# Tuning a helical minibinder against amantadine-binding protein

The target is amantadine-binding protein, a synthetic construct.

Target sequence: GSHMGDAQDKLKYLVKQLERALRELKKSLDELERSLEELEKNPSEDALVENNRLNVENNKIIVEVLRIILELAKASAKLA

Starting minibinder: DELVERLREVPDDDPESDELIEELVERGRGHEAIPVLAERIFATGSIRLIEYHIEAVKLFIEFQERQQRRQRRRR

Computed backbone of the complex, before any changes:
Amino acid sequence: GSHMGDAQDKLKYLVKQLERALRELKKSLDELERSLEELEKNPSEDALVENNRLNVENNKIIVEVLRIILELAKASAKLA
Amino acid sequence: DELVERLREVPDDDPESDELIEELVERGRGHEAIPVLAERIFATGSIRLIEYHIEAVKLFIEFQERQQRRQRRRR
Repeated sequence: GSHMGDAQDKLKYLVKQLERALRELKKSLDELERSLEELEKNPSEDALVENNRLNVENNKIIVEVLRIILELAKASAKLA
Repeated sequence: DELVERLREVPDDDPESDELIEELVERGRGHEAIPVLAERIFATGSIRLIEYHIEAVKLFIEFQERQQRRQRRRR
């Protein structure tokens, strides 16, 4: 029936979500790098708190990326 | 299975990954490339492998769509 079309639609949705999440990950990593450079040059409590906030955000994005990758592997296996 | 084993072993910055993925997909074996790349991403955390994984999924989808269009048009 239509199960192959549903799985293809799911793959298309997930790959778009992965592309978005990867852009967010790259941006988050750039922000972290800048935050570490700022801590090196101008250490302060505010800069440390901001770095910690960015690390938590980065970890959340990494978990999202890995979850999507797992879902893509499962969905592609069903189409085999 | 020479192609799949090479895909497991090729360095994450080596363009051979593109060639292996394309060949597997052209042979209708794209579903074998995707889990290999996923396993390596979980093991290494490589951004480059995530990019290869995206490309492999896109090629797999394109292949599936071409097969469906051929079936609908001809039979």

All structures and binding effects described here are model predictions, and none is an experimental finding.

## Binder position 41 and the polar contacts

The first variant was I41M+E51D+E65D. Binder I41, on helix 3, rested against target I69, while E51 and E65, on helix 4, formed salt bridges with target K26 and K12. The model said these mutations greatly weakened the interface, and it found no reliable binding pose. Aspartate keeps glutamate's charge but is a carbon shorter, so the bridges may have been out of reach, though the flexible methionine could also be responsible.

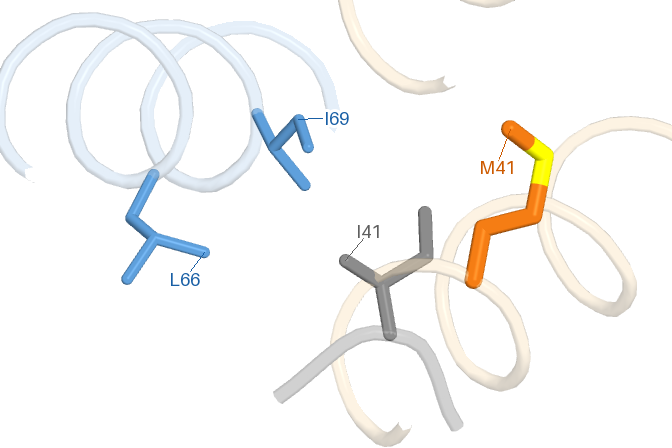
I41M near target L66 and I69, overlaid on the earlier pose, with the old side chain gray, the new one orange and target residues blue. Only one of the repeated predictions is pictured each time, with dashes for its possible hydrogen bonds; the text goes by what most predictions agree on, which may be fewer bonds.

Next came I61Y+E65G+Q68K. Binder I61 lay against target L11 and K12, E65 paired with K12, and Q68 hydrogen-bonded to target Q8. The combination was likely very detrimental to binding relative to the incumbent, still the starting design. No dependable pose emerged. Glycine removes the salt bridge and tends to loosen helices, while tyrosine may have crowded the surface.

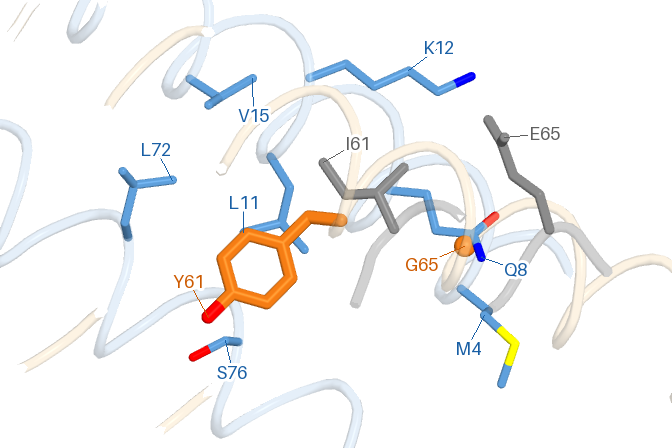
I61Y and E65G on the earlier pose, around target Q8, L11, K12 and V15.

I41P changed only the isoleucine touching target I69. The prediction marked it as strongly affinity-reducing, and the complex could not be modelled with confidence. Proline cannot donate a backbone hydrogen bond, so it probably disrupted helix 3.

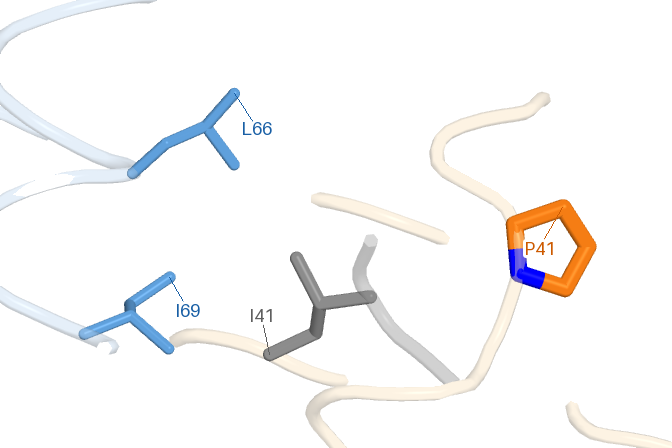
I41P superimposed on the earlier pose, beside target L66 and I69.

I41V shortened the same side chain, again opposite target I69. Predicted affinity moved upward, and this variant became the incumbent. Valine kept the I69 contact and the branched, hydrophobic character, but the contacts do not explain the gain.

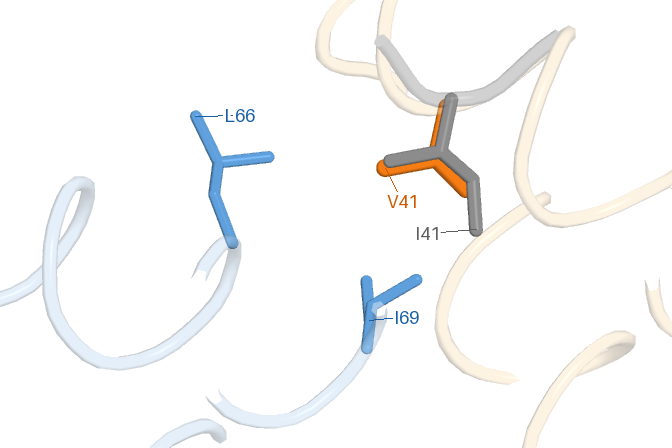
I41V beside target L66 and I69.

## The hydrophobic face of helices 3 and 4

In F42A+I54A+Q68L, binder F42 had covered target L66, I69 and L70, I54 had met L18 and E19, and Q68 had only grazed M4 and Q8. According to the model, the interface became far weaker, with no trustworthy pose. Replacing large hydrophobic side chains with alanine plausibly removed too much buried surface, although no mutation was tested alone.

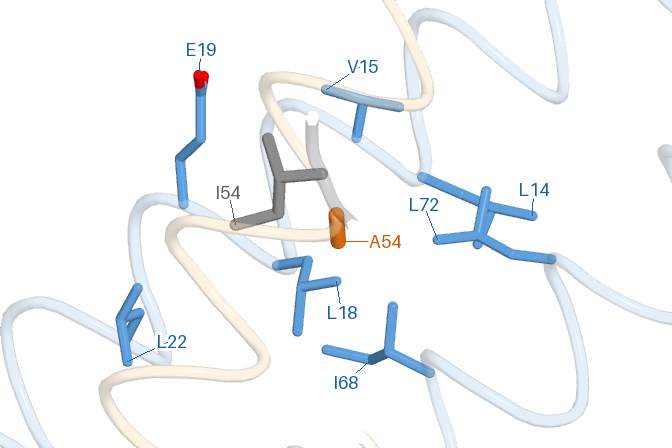
I54A placed on the earlier pose, near target V15, L18, E19 and L22.

H31E+F60E+E65K altered binder H31, which touched target A80, F60, which lay across L11, S76 and L79, and E65, the partner of K12. Compared with the incumbent, it was expected to harm binding severely, and its placement was uncertain. Glutamate at 60 would bring charge to a largely nonpolar patch, and lysine at 65 would turn attraction to target K12 into repulsion.

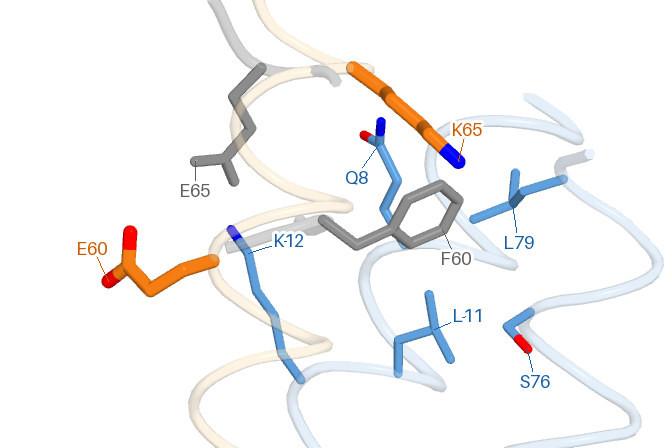
F60E and E65K overlaid on the earlier pose, with target L11, K12, S76 and L79.

H53W replaced the binder histidine that sat against target I69 and L72. The computed verdict was a steep loss of affinity, without a credible pose. Tryptophan's fused rings may simply have been too large for this site.

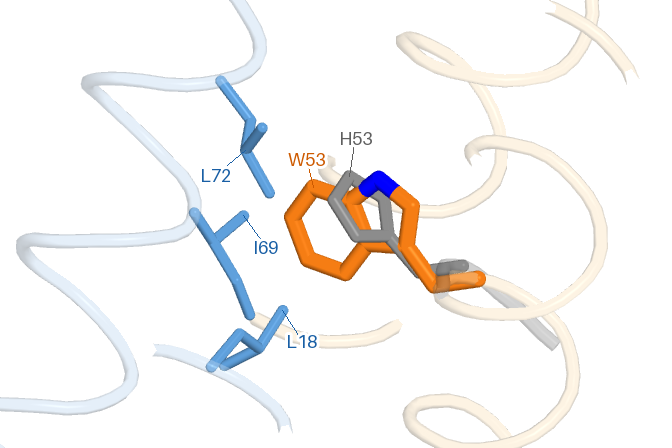
H53W on the earlier pose, facing target L18, I69 and L72.

H53L+V57Y+F60W revisited that histidine along with binder V57, which touched target V15 and L72, and F60, on L11, S76 and L79. Under these mutations, modelled affinity moved downward. L53 held only I69, Y57 kept L72 and hydrogen-bonded to S76 but lost V15, and W60 retained phenylalanine's partners. Binder I50 picked up target L18, while binder H31 and I34 lost A80 and S76. The added bulk may have nudged helix 3 away, at a cost the new contacts did not repay.

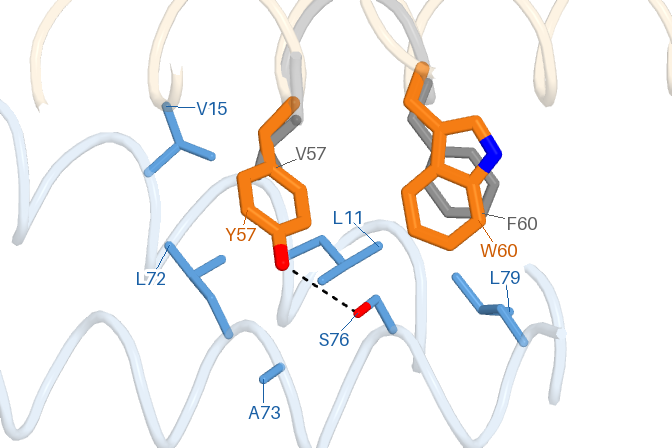
F60W and V57Y among target L11, V15, L72, S76 and L79.

## Helix 4 and the edges of the interface

Q64P replaced a binder glutamine that only brushed target Q8 and L79. The model said it weakened the interface drastically. P64 still skimmed Q8, so little direct contact was lost, and the likelier cause was proline distorting helix 4.

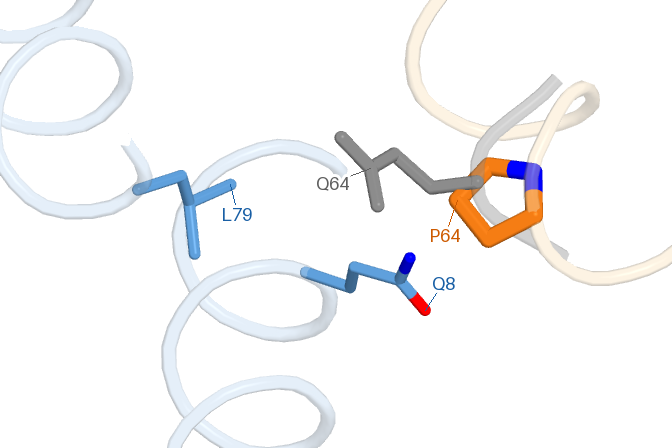
Q64P near target Q8 and L79.

L37I+F42S+I61V changed binder L37, which had no consistent target partner, F42, on target L66, I69 and L70, and I61, on L11 and K12. This set was likely much worse for binding than the incumbent, and no convincing pose was found. As with the earlier alanine, serine at 42 removed a broad nonpolar ring, but the other mutations may share the blame.

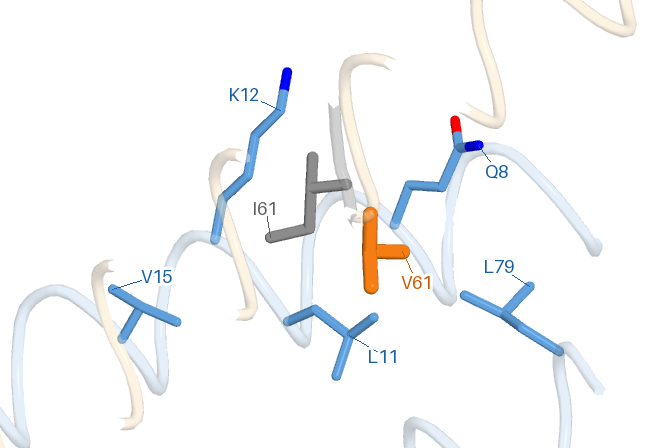
I61V superimposed on the earlier pose, near target L11, K12 and V15.

S17N+V41I+E55L restored isoleucine where binder V41 touched target I69, and changed S17 in helix 2 and E55 in helix 4, neither in regular contact with the target. It was predicted to be affinity-enhancing and became the incumbent. I41 met I69, N17 and L55 stayed out of contact, and binder I50 gained target L18. Since valine had beaten isoleucine before, the outlying mutations may have helped indirectly, but nothing isolated them.

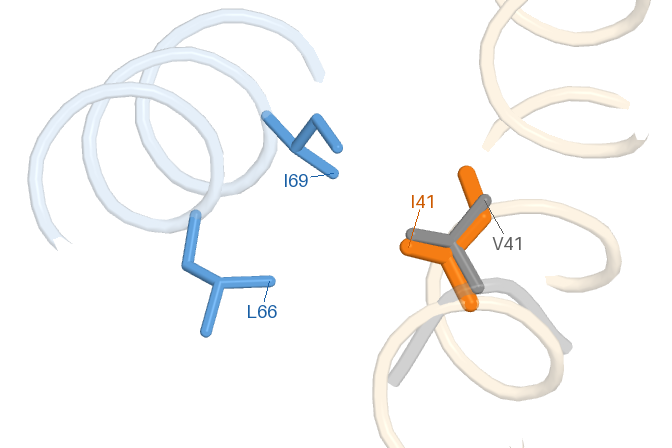
V41I beside target L66 and I69.

Q71G removed a binder side chain with no lasting target contact. Computed affinity hardly moved, and the mutation was not kept. G71 made no contact either, and although binder F42 lost target L70, this spot near the chain's end seemed tolerant.

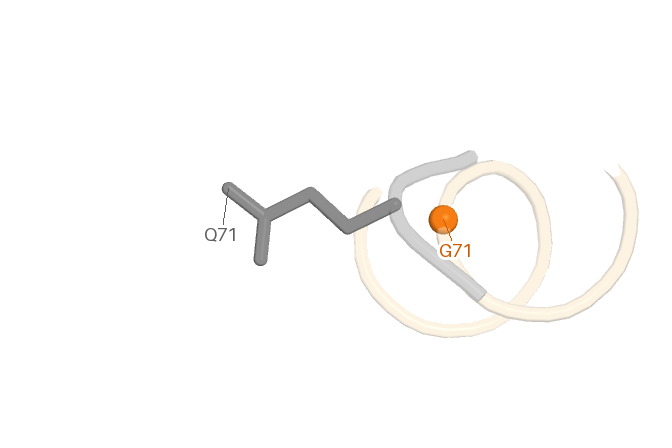
Q71G, with no target residue close enough to be drawn.

## The middle of helix 4 and its neighbors

For I41M+H53K+Q64E, binder I41 had touched target I69, H53 had met I69 and L72, and Q64 had by now formed a hydrogen bond to the backbone of L79. The model reported a far weaker interface and no reliable pose. Lysine at 53 would place charge among hydrophobic residues, and glutamate at 64 would lack glutamine's hydrogen-bond donor. Methionine at 41 again could not be judged separately.

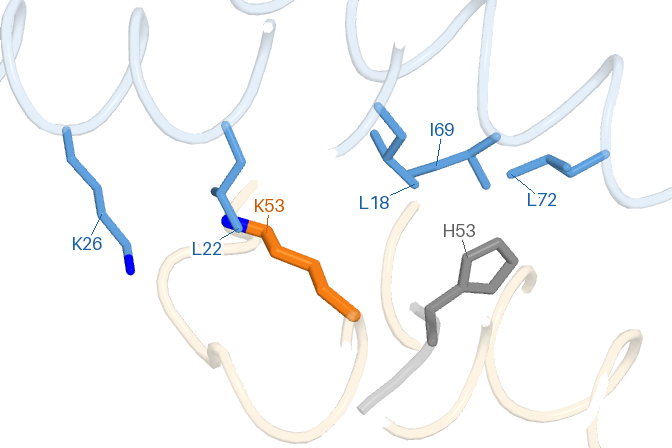
H53K overlaid on the earlier pose, near target L18, I69 and L72.

I47E put an acid where the binder's isoleucine had nestled against target L22, L25 and L29. It was expected to be highly detrimental relative to the incumbent. E47 lost those leucines and instead leaned on target K26, forming a salt bridge. An ion pair, which competes with water, was apparently a poor trade for hydrophobic burial.

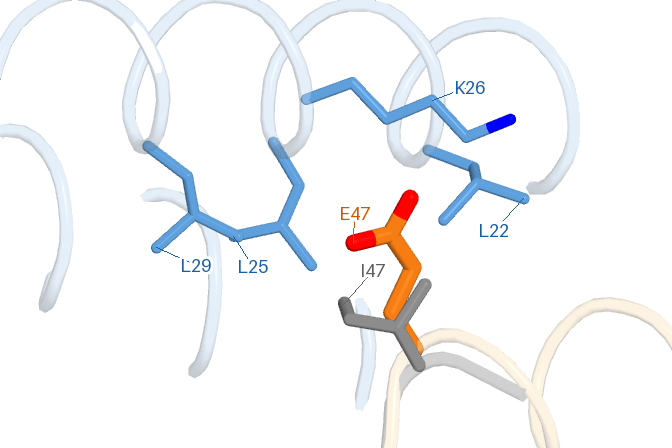
I47E with target L22, L25, K26 and L29.

I54P+F60W+I61P changed binder I54, on target L18 and E19, F60, on L11, S76 and L79, and I61, on L11 and K12. The prediction was a severe drop in affinity, with the pose unresolved. The prolines probably broke helix 4, so this said little about tryptophan at 60.

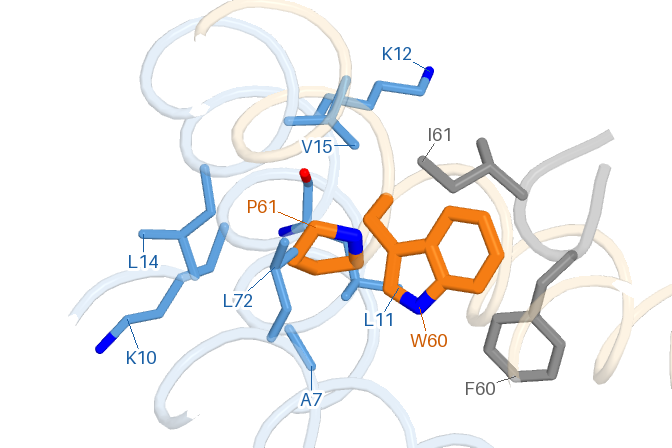
F60W and I61P placed on the earlier pose, around target L11, K12, V15 and L72.

V57A trimmed the binder valine touching target V15 and L72. Predicted affinity went down. A57 kept L72 but not V15, while binder I47 lost target L22 and binder I34 gained target A73. Alanine was probably too short to reach V15, and the changes elsewhere suggested a shift in how the binder sat.

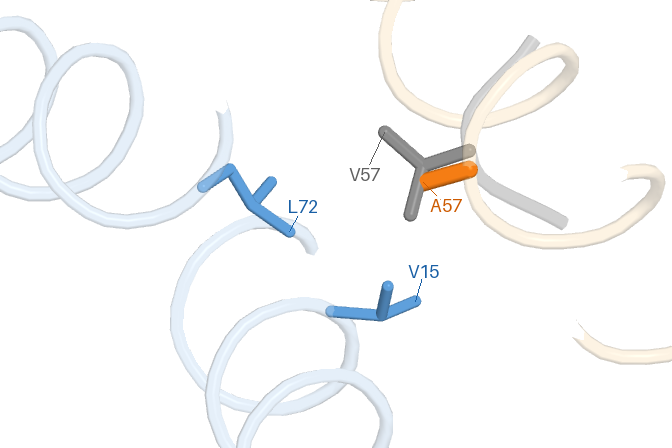
V57A near target V15 and L72.

H53F exchanged the histidine lying against target I69 and L72 for phenylalanine. The model said it strengthened the interface, making it the incumbent. F53 kept those partners and added target L18. Binder I34 gained A73 and I50 gained I69, while F42 lost I69 and V57 lost L72. Phenylalanine probably suited this oily site by being less polar than histidine and smaller than tryptophan.

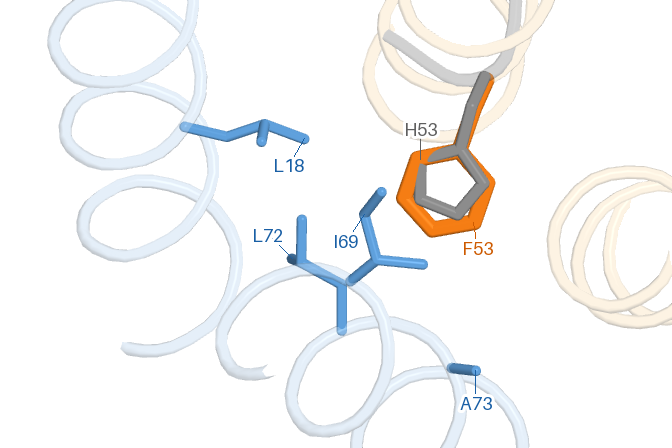
H53F among target L18, I69, L72 and A73.

## The whole interface

The best design overall was S17N+H53F+E55L, with position 41 back at its original isoleucine. It was predicted to bind far better than the start, with a confidently modelled interface.

Final sequence: DELVERLREVPDDDPENDELIEELVERGRGHEAIPVLAERIFATGSIRLIEYFILAVKLFIEFQERQQRRQRRRR

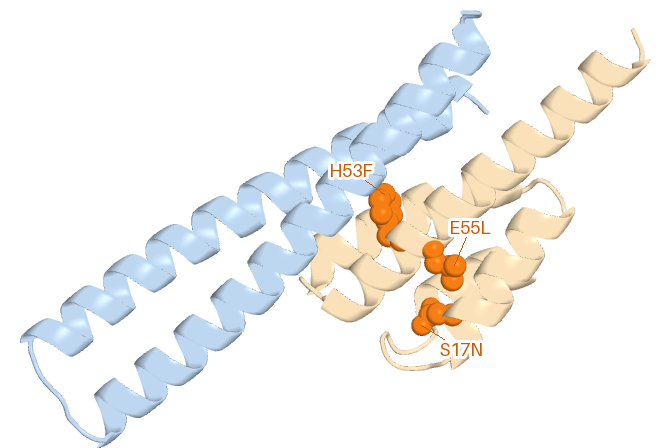
The final complex, with the target pale blue, the binder pale orange and side chains that differ from the start as orange spheres.

The predictions favor a continuous hydrophobic stripe on binder helix 4. It runs from I47 and I50 at target L22, through F53 at L18, I69 and L72, I54 at L18 and V57 at V15, to F60 and I61 at L11. Single mutations support phenylalanine at 53, a nonpolar residue at 47 and valine over alanine at 57. On helix 3, the favored designs had isoleucine or valine at 41 against target I69, and kept F42 against L66 and I34 against S76.

Around that stripe, they retained salt bridges from binder E51, K58 and E65 to target K26, E19 and K12, plus binder Q68's hydrogen bond to target Q8, though none was tested alone. The predictions argue against proline in either contact helix, charge on the hydrophobic face, tryptophan at 53, and combinations that strip away large nonpolar side chains.